Our target was a DUF6630 domain-containing protein from Microbacterium, possibly just one domain of it. The site spanned helices, strands and loops, with many acidic side chains and a few hydrophobic ones.

The target sequence: MKADWTRLCQLLDDDQELLEAVELAAGDPDAFLEAHGDVLKELGITTASQIDPWLAMIDALDDAGALAYLERDDAGEELADALAGLPRVVGADVELDEVSDVEDSLVTAVEVADRLLAPHGLRVVYLDEGTEDVPLVVVPLANTDEINRVAARLGRTARVYG

The binder was a nanobody, numbered sequentially along its chain rather than by an antibody scheme, and it started as: EVQLQASGGGLVQPGGSLRLSCAASGITIRRFIMSWYRQAPGKQREVVATIYRTGRTKYQDSVEGRFTISRDMAKNTVYLQMNSLKPEDTAVYFCNAAHRRYPNLDYWGQGTQVTVSS

The predicted pose of the binder on its target:
Amino acid sequence: MKADWTRLCQLLDDDQELLEAVELAAGDPDAFLEAHGDVLKELGITTASQIDPWLAMIDALDDAGALAYLERDDAGEELADALAGLPRVVGADVELDEVSDVEDSLVTAVEVADRLLAPHGLRVVYLDEGTEDVPLVVVPLANTDEINRVAARLGRTARVYG
Amino acid sequence: EVQLQASGGGLVQPGGSLRLSCAASGITIRRFIMSWYRQAPGKQREVVATIYRTGRTKYQDSVEGRFTISRDMAKNTVYLQMNSLKPEDTAVYFCNAAHRRYPNLDYWGQGTQVTVSS
Repeated sequence: MKADWTRLCQLLDDDQELLEAVELAAGDPDAFLEAHGDVLKELGITTASQIDPWLAMIDALDDAGALAYLERDDAGEELADALAGLPRVVGADVELDEVSDVEDSLVTAVEVADRLLAPHGLRVVYLDEGTEDVPLVVVPLANTDEINRVAARLGRTARVYG
Repeated sequence: EVQLQASGGGLVQPGGSLRLSCAASGITIRRFIMSWYRQAPGKQREVVATIYRTGRTKYQDSVEGRFTISRDMAKNTVYLQMNSLKPEDTAVYFCNAAHRRYPNLDYWGQGTQVTVSS
């Protein structure tokens, strides 16, 4: 539903550019294709039926520097480096050294990160794009349950990584 | 048209160094996973080094500590710095651009020969 795309963007990142991109992709994919055509052509996306608002959302978050893009076999050093540059993490001035020390799995590293972020009202959320990539975003902790429910209504998965 | 132009190969003595370059056109390398592969005579092509979209790198065990993959976004070019070269590094080196979300986007360069011998 279009209202659910709007709500999801607001819950993830209260950013007008994100909202405009996702609403266009969801509501008028022909216009989205025209507006983003150069980037989409590089990706082999040439028709409106190939436009996916979920992927458009993930790409917009990545372009804004709000996404930490990991691999399933990454661990704490990779996660700490990726989180350190995210605006919400920078703004909270969170020390991520303990995350860097996790060597066994990304799941464990995210658990440590969530423990360090929680006092700042923040949480790591996994946005499942259906690949071996692990797109992560840092959101207000209070939004986590609603993000999960809204994504589920859209047939998508946004959850705690693990 | 996507082209990956690999260069910088040559003949070098053991312990020497080479720097390979892969200049890309028709794609923006930031959006791709960039890798170097190599293929020695009679062997299967194998991945040597990968740089992911976020700039993270991974290496084959046999080259870790000796080889460094890097990229220059302004030049749309990927590099492989190869130090402490050994005879077993002799191969044709290929650059690759791949995308996990769009698997049909899988581009290869023509390769550049690296020969390490006395």

Every structure here was predicted, and every outcome was computed from those models rather than measured. Each round made substitutions in the parent, the best nanobody so far, and was judged against it.

We began in CDR3 with Arg101Val. The arginine lay against the target's Leu55, formed salt bridges with Asp59 and Glu129, and hydrogen-bonded to Tyr69. The substitution was predicted to be severely damaging. No reliable pose emerged, probably because a short, uncharged valine cannot reach or pair with those carboxylates.

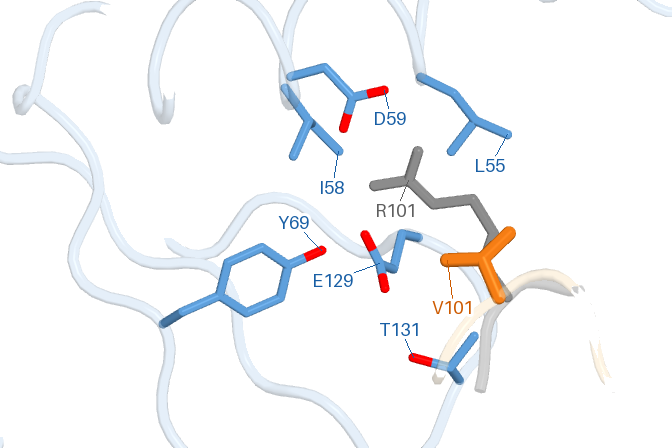
Arg101Val (old side chain gray, new orange) is laid onto the parent's pose near the target's Leu55, Asp59, Tyr69 and Glu129 (blue). Dashes in these pictures mark polar contacts in a single prediction; the discussion ignores those that don't recur across predictions.

Round two combined Arg100Lys/Arg101Thr. Alongside the Arg101 contacts just described, Arg100 paired with the target's Glu71 and Asp133 and rested on Glu132. This was expected to hurt badly, and the model could not place the nanobody with confidence. Losing Arg101 might explain that alone, so the lysine could not be judged.

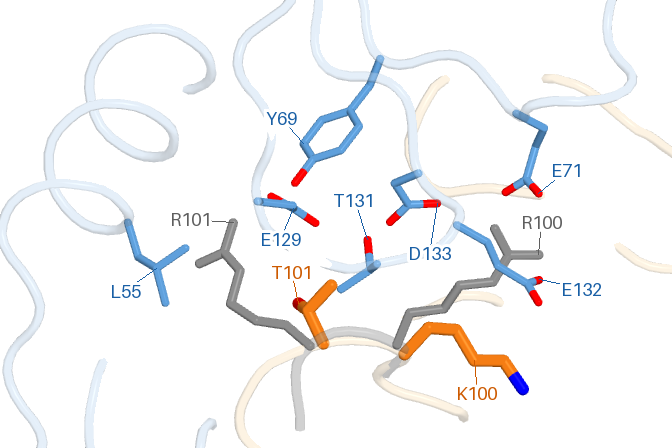
Arg100Lys/Arg101Thr is overlaid on the parent's pose beside the target's Glu71, Glu129 and Asp133.

Next came Arg100Tyr, replacing the partner of the target's Glu71 and Asp133 by itself. The prediction was for heavy damage, with no dependable pose. Lost charge, a ring too bulky for the space, or both could have been responsible.

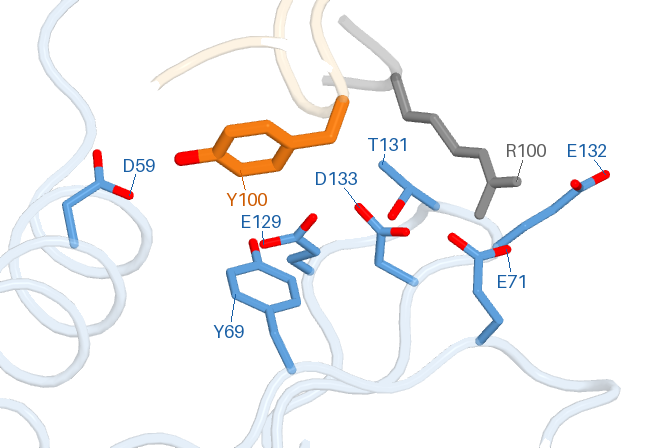
Arg100Tyr is set on the parent's pose near the target's Glu71, Glu132 and Asp133.

Round four tried Arg31Tyr/Tyr102His. In CDR1, Arg31 touched the target's Val39 and paired with Asp63, while Tyr102 in CDR3 covered Leu43 and Ile45. Together the substitutions were predicted to be very damaging, and the binding mode became uncertain. One removed a charge and the other shrank a ring on a hydrophobic patch, so either might have been at fault.

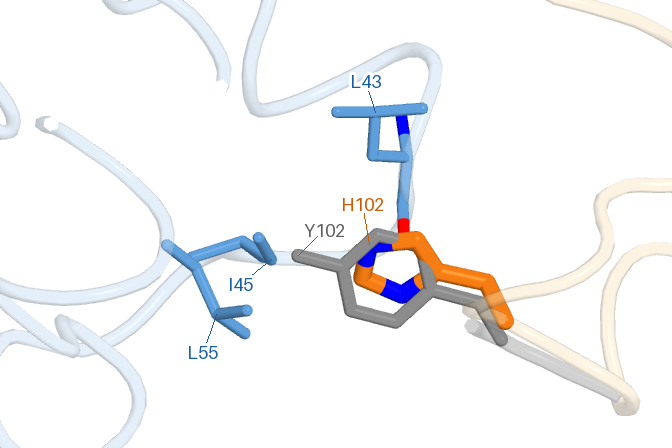
Tyr102His is superimposed on the parent's pose by the target's Leu43, Ile45 and Leu55.

With Arg101Ser/Leu105Phe, we changed the arginine bridging the target's Asp59 and Glu129 and a CDR3 leucine resting on Leu43. The pair was expected to hurt greatly. There was no trustworthy pose, and the missing arginine was again a plausible cause, leaving the phenylalanine's effect unknown.

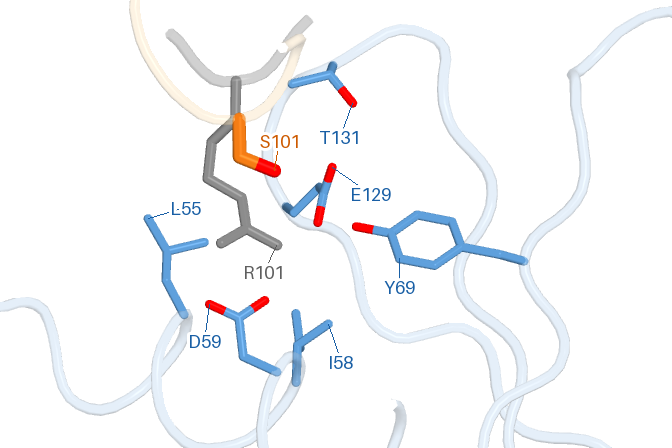
Arg101Ser is laid onto the parent's pose near the target's Leu55, Asp59 and Glu129.

Round six moved to CDR2 with Tyr52Ile, where the tyrosine leaned on the target's Glu71. This was predicted to be tolerated, scarcely differing from the parent, which we kept. Isoleucine made the same contact, and the nanobody's Arg53 and Lys58 gained salt bridges to Glu129 and Glu71, respectively. Apparently neither the ring nor its hydroxyl was essential.

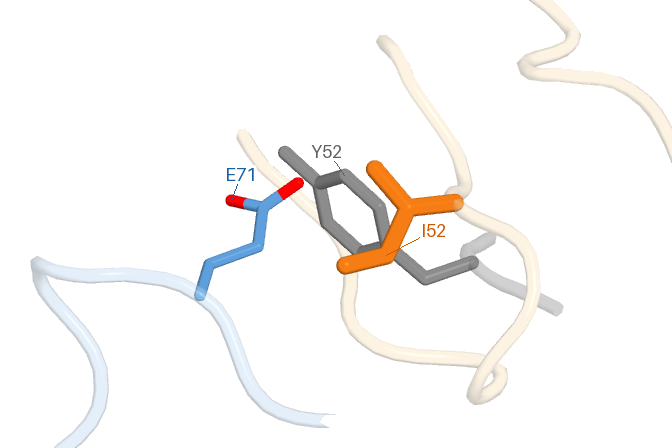
Tyr52Ile is shown beside the target's Glu71.

Then came Arg100Ser, at the arginine paired with the target's Glu71 and Asp133. It was predicted to be advantageous and became the new parent. Serine hydrogen-bonded to Asp133. The nanobody's Arg53 gave up its hydrogen bond to Tyr69 but took over Glu71, Thr54 settled against Leu70, and Thr28 lost a hydrogen bond to Glu42. Charge at position 100 was evidently dispensable; a small polar residue may have let CDR2 sit better where tyrosine could not.

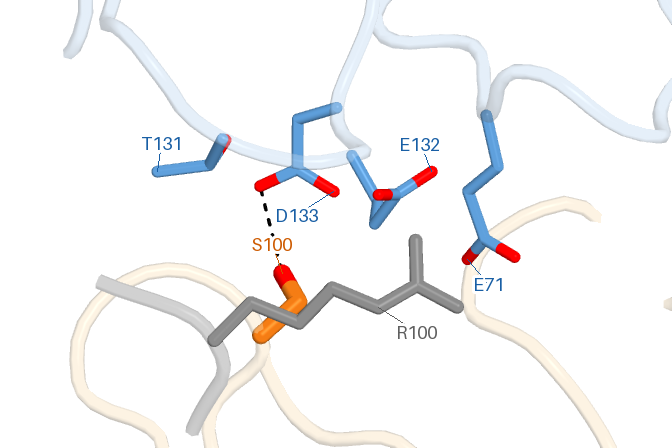
Arg100Ser is shown with the target's Glu71, Glu132 and Asp133.

Round eight tested Phe32His, at a CDR1 ring that only grazed the target's Leu43. A large penalty was predicted. Histidine held no consistent contact, and losing so faint a touch hardly explained the result. Perhaps a hydrophobic ring here supported the binding loops.

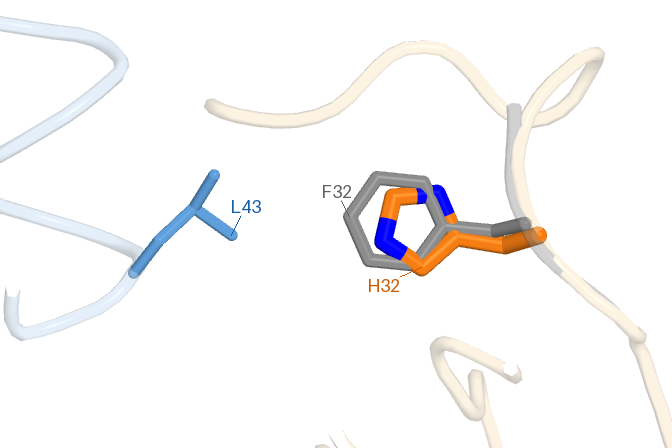
Phe32His is shown near the target's Leu43.

We followed with Gly26Arg/Arg56His. Gly26 in CDR1 just brushed the target's Glu42, whereas Arg56 in CDR2 now paired with Glu71 and Asp74 and lay along Asp73 and Glu78. The combination was expected to hurt. The new arginine still only brushed Glu42, and histidine kept just the Glu78 contact. The nanobody's Arg53 also let go of Glu71, although Lys58 gained Asp73. Weaker charge pairing in CDR2 seemed the likelier cause, though neither substitution was tested alone.

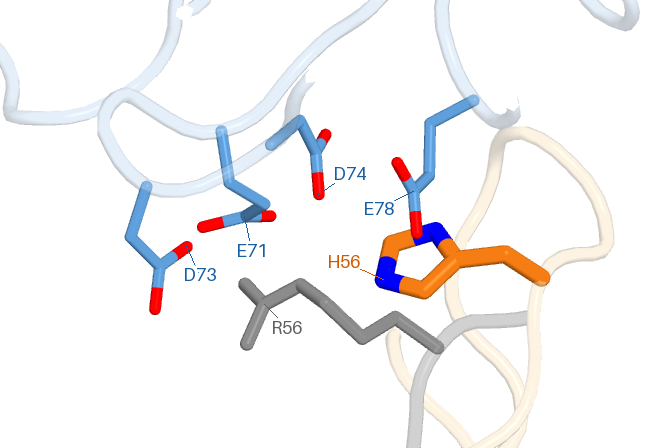
Arg56His is shown among the target's Glu71, Asp73, Asp74 and Glu78.

Round ten tried Arg101His, where arginine retained its earlier partners and also touched the target's Thr131. This was predicted to be highly damaging, and no convincing pose was found. Histidine, shorter and mostly neutral, presumably could not bridge Asp59 and Glu129.

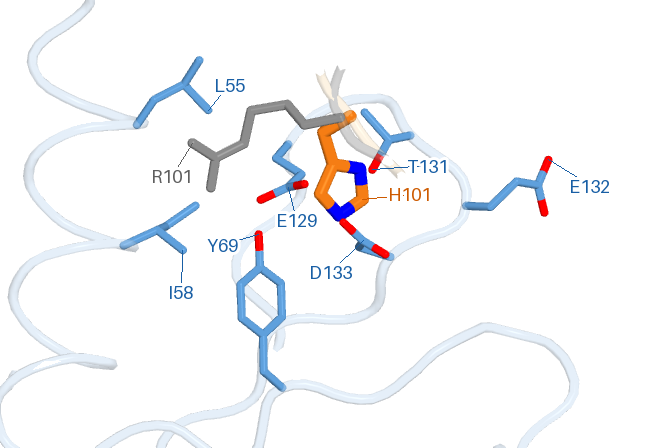
Arg101His is overlaid on the parent's pose near the target's Leu55, Tyr69 and Glu129.

Next was Thr54Ser in CDR2. The threonine hydrogen-bonded to the target's Asp74 and also touched Leu70 and Glu78. Removing its methyl group was expected to help, and we carried the serine forward. It kept the hydrogen bond and the Glu78 contact but left Leu70. The nanobody's Arg53 traded Glu71 and Asp133 for Asp62, and Arg31 gained a salt bridge to Glu42. The smaller residue may have allowed a better seating, though these exchanges did not clearly explain the gain.

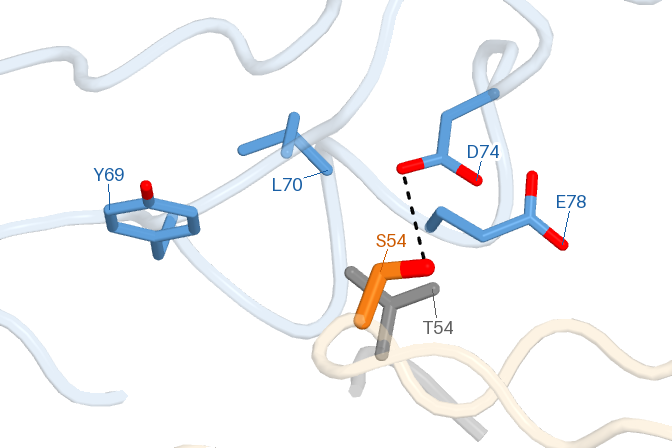
Thr54Ser is shown with the target's Leu70, Asp74 and Glu78.

Round twelve introduced Arg53Phe/Arg101Tyr. Arg53 paired with the target's Asp62 and lay on Tyr69, and Arg101 still bridged Asp59 and Glu129. The predicted damage was severe, leaving the nanobody without a credible pose. Rings could offer packing but no positive charge, which probably mattered, though the share due to position 53 was unknown.

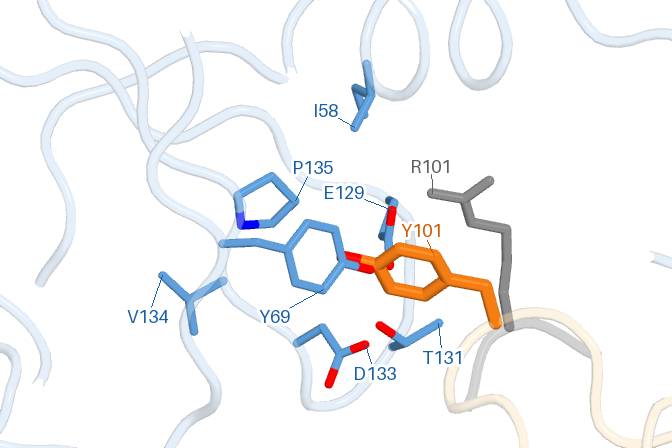
Arg101Tyr is set on the parent's pose near the target's Tyr69, Glu129 and Thr131.

In Ile27Arg/Arg56Asn, we replaced a CDR1 isoleucine touching the target's Glu42 and the arginine paired with Glu71 and Asp74. This was predicted to be damaging. Arg27 formed a salt bridge with Glu42, but the nanobody's Thr28, Arg31 and Tyr107 lost their bonds to that residue. Asn56 hydrogen-bonded to Asp74 and touched Glu78, without any charge pairing. The new salt bridge seemingly displaced existing interactions and did not repay the loss in CDR2.

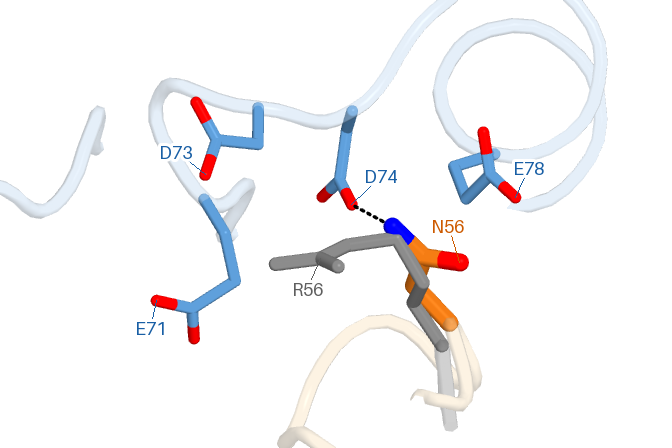
Arg56Asn is shown among the target's Glu71, Asp73, Asp74 and Glu78.

Round fourteen made the single substitution Arg31Gln, at the partner of the target's Glu42 and Asp63. It was expected to hurt substantially. Glutamine found no lasting contact, and the nanobody's Arg101 slipped off Thr131. Polarity without charge appeared insufficient here.

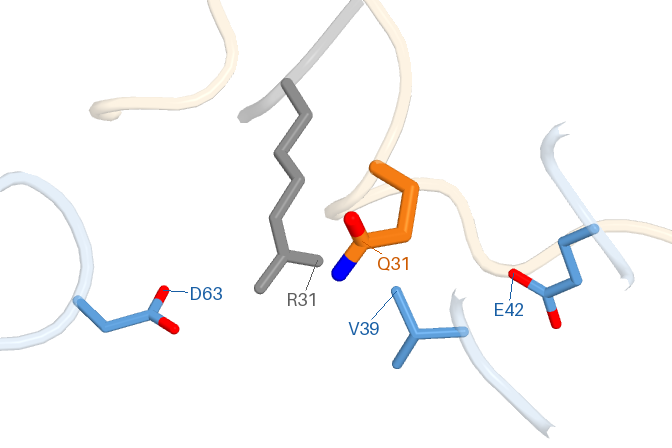
Arg31Gln is shown near the target's Val39, Glu42 and Asp63.

Then we tried Arg31Asn/Arg56Phe, changing the arginines that engaged the target's Glu42 and Asp63 on one side and Glu71 and Asp74 on the other. The pair was predicted to be deeply damaging, with no well-defined pose. Neutralizing position 31 might have sufficed, and losing the CDR2 charge may have added to it.

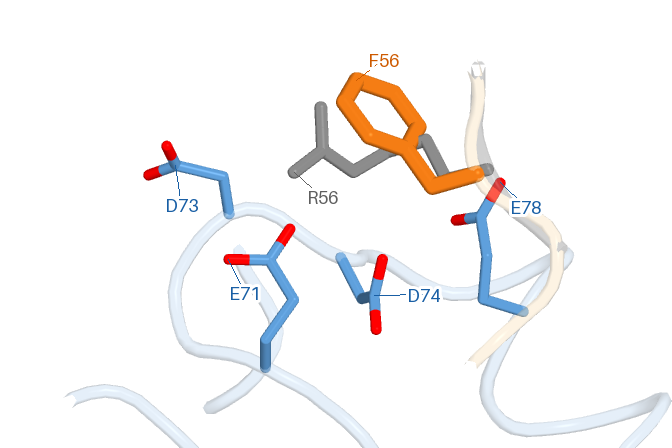
Arg56Phe is laid onto the parent's pose by the target's Glu71, Asp74 and Glu78.

Round sixteen combined Arg31Lys/Phe32Trp. Arg31 paired with the target's Glu42 and Asp63, while Phe32 made only glancing contact with Glu42 and Leu43. This was predicted to be advantageous, and both substitutions were kept. Lysine held the salt bridge to Asp63 but not Glu42. Tryptophan packed against Leu43, joined by the nanobody's His99, while Thr28 lost its backbone bond to Glu42 and Arg101 left Thr131. Preserving the charge while covering the leucine more fully was a plausible explanation, but neither substitution could be credited alone.

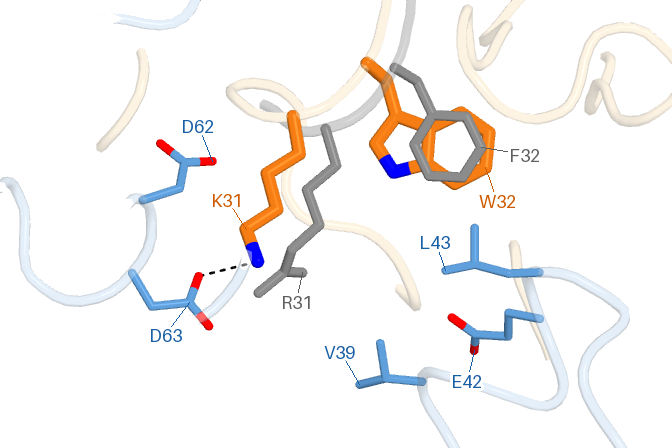
Arg31Lys/Phe32Trp is shown with the target's Glu42, Leu43 and Asp63.

That design was the best overall. It carried Arg31Lys/Phe32Trp/Thr54Ser/Arg100Ser, had a confidently modelled interface, and was predicted to be far better than the start.

Its sequence: EVQLQASGGGLVQPGGSLRLSCAASGITIRKWIMSWYRQAPGKQREVVATIYRSGRTKYQDSVEGRFTISRDMAKNTVYLQMNSLKPEDTAVYFCNAAHSRYPNLDYWGQGTQVTVSS

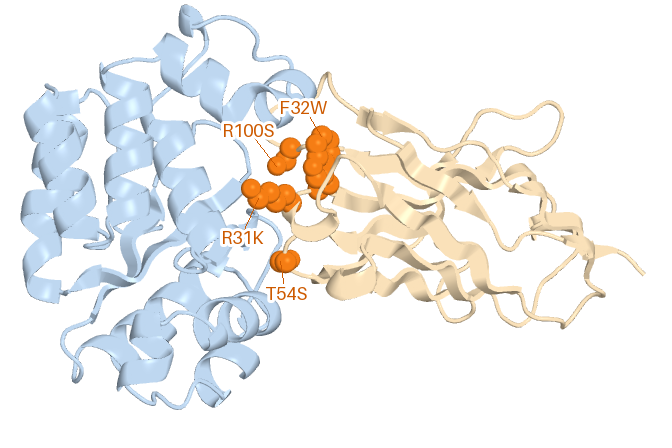
The final complex is shown with the target pale blue, the nanobody pale orange, and side chains that differ from the start as orange spheres.

So what did this target want? The predictions favored well-placed positive charges around a hydrophobic contact. On the nanobody, that meant arginine at 101 for the target's Asp59 and Glu129, and lysine or arginine at 31 for Asp63. Arg56, facing Glu71 and Asp74, also looked worth keeping, though it was only ever changed alongside another residue. Arg30, never varied, paired with Asp62 and Asp63, and Arg53 joined it at Asp62.

Against the target's Leu43, the models favored a large hydrophobic ring at nanobody position 32, accompanied by His99, Tyr102 and Leu105. At 54 and 100 they preferred small serines, hydrogen-bonding to the target's Asp74 and Asp133, while position 52 accepted isoleucine.

They argued against neutral residues at 31 or 101, histidine at 32 and tyrosine at 100. Nor did they reward charge indiscriminately: new arginines at 26 or 27 did not make up for replacing Arg56, and position 100 fared better with serine than with arginine.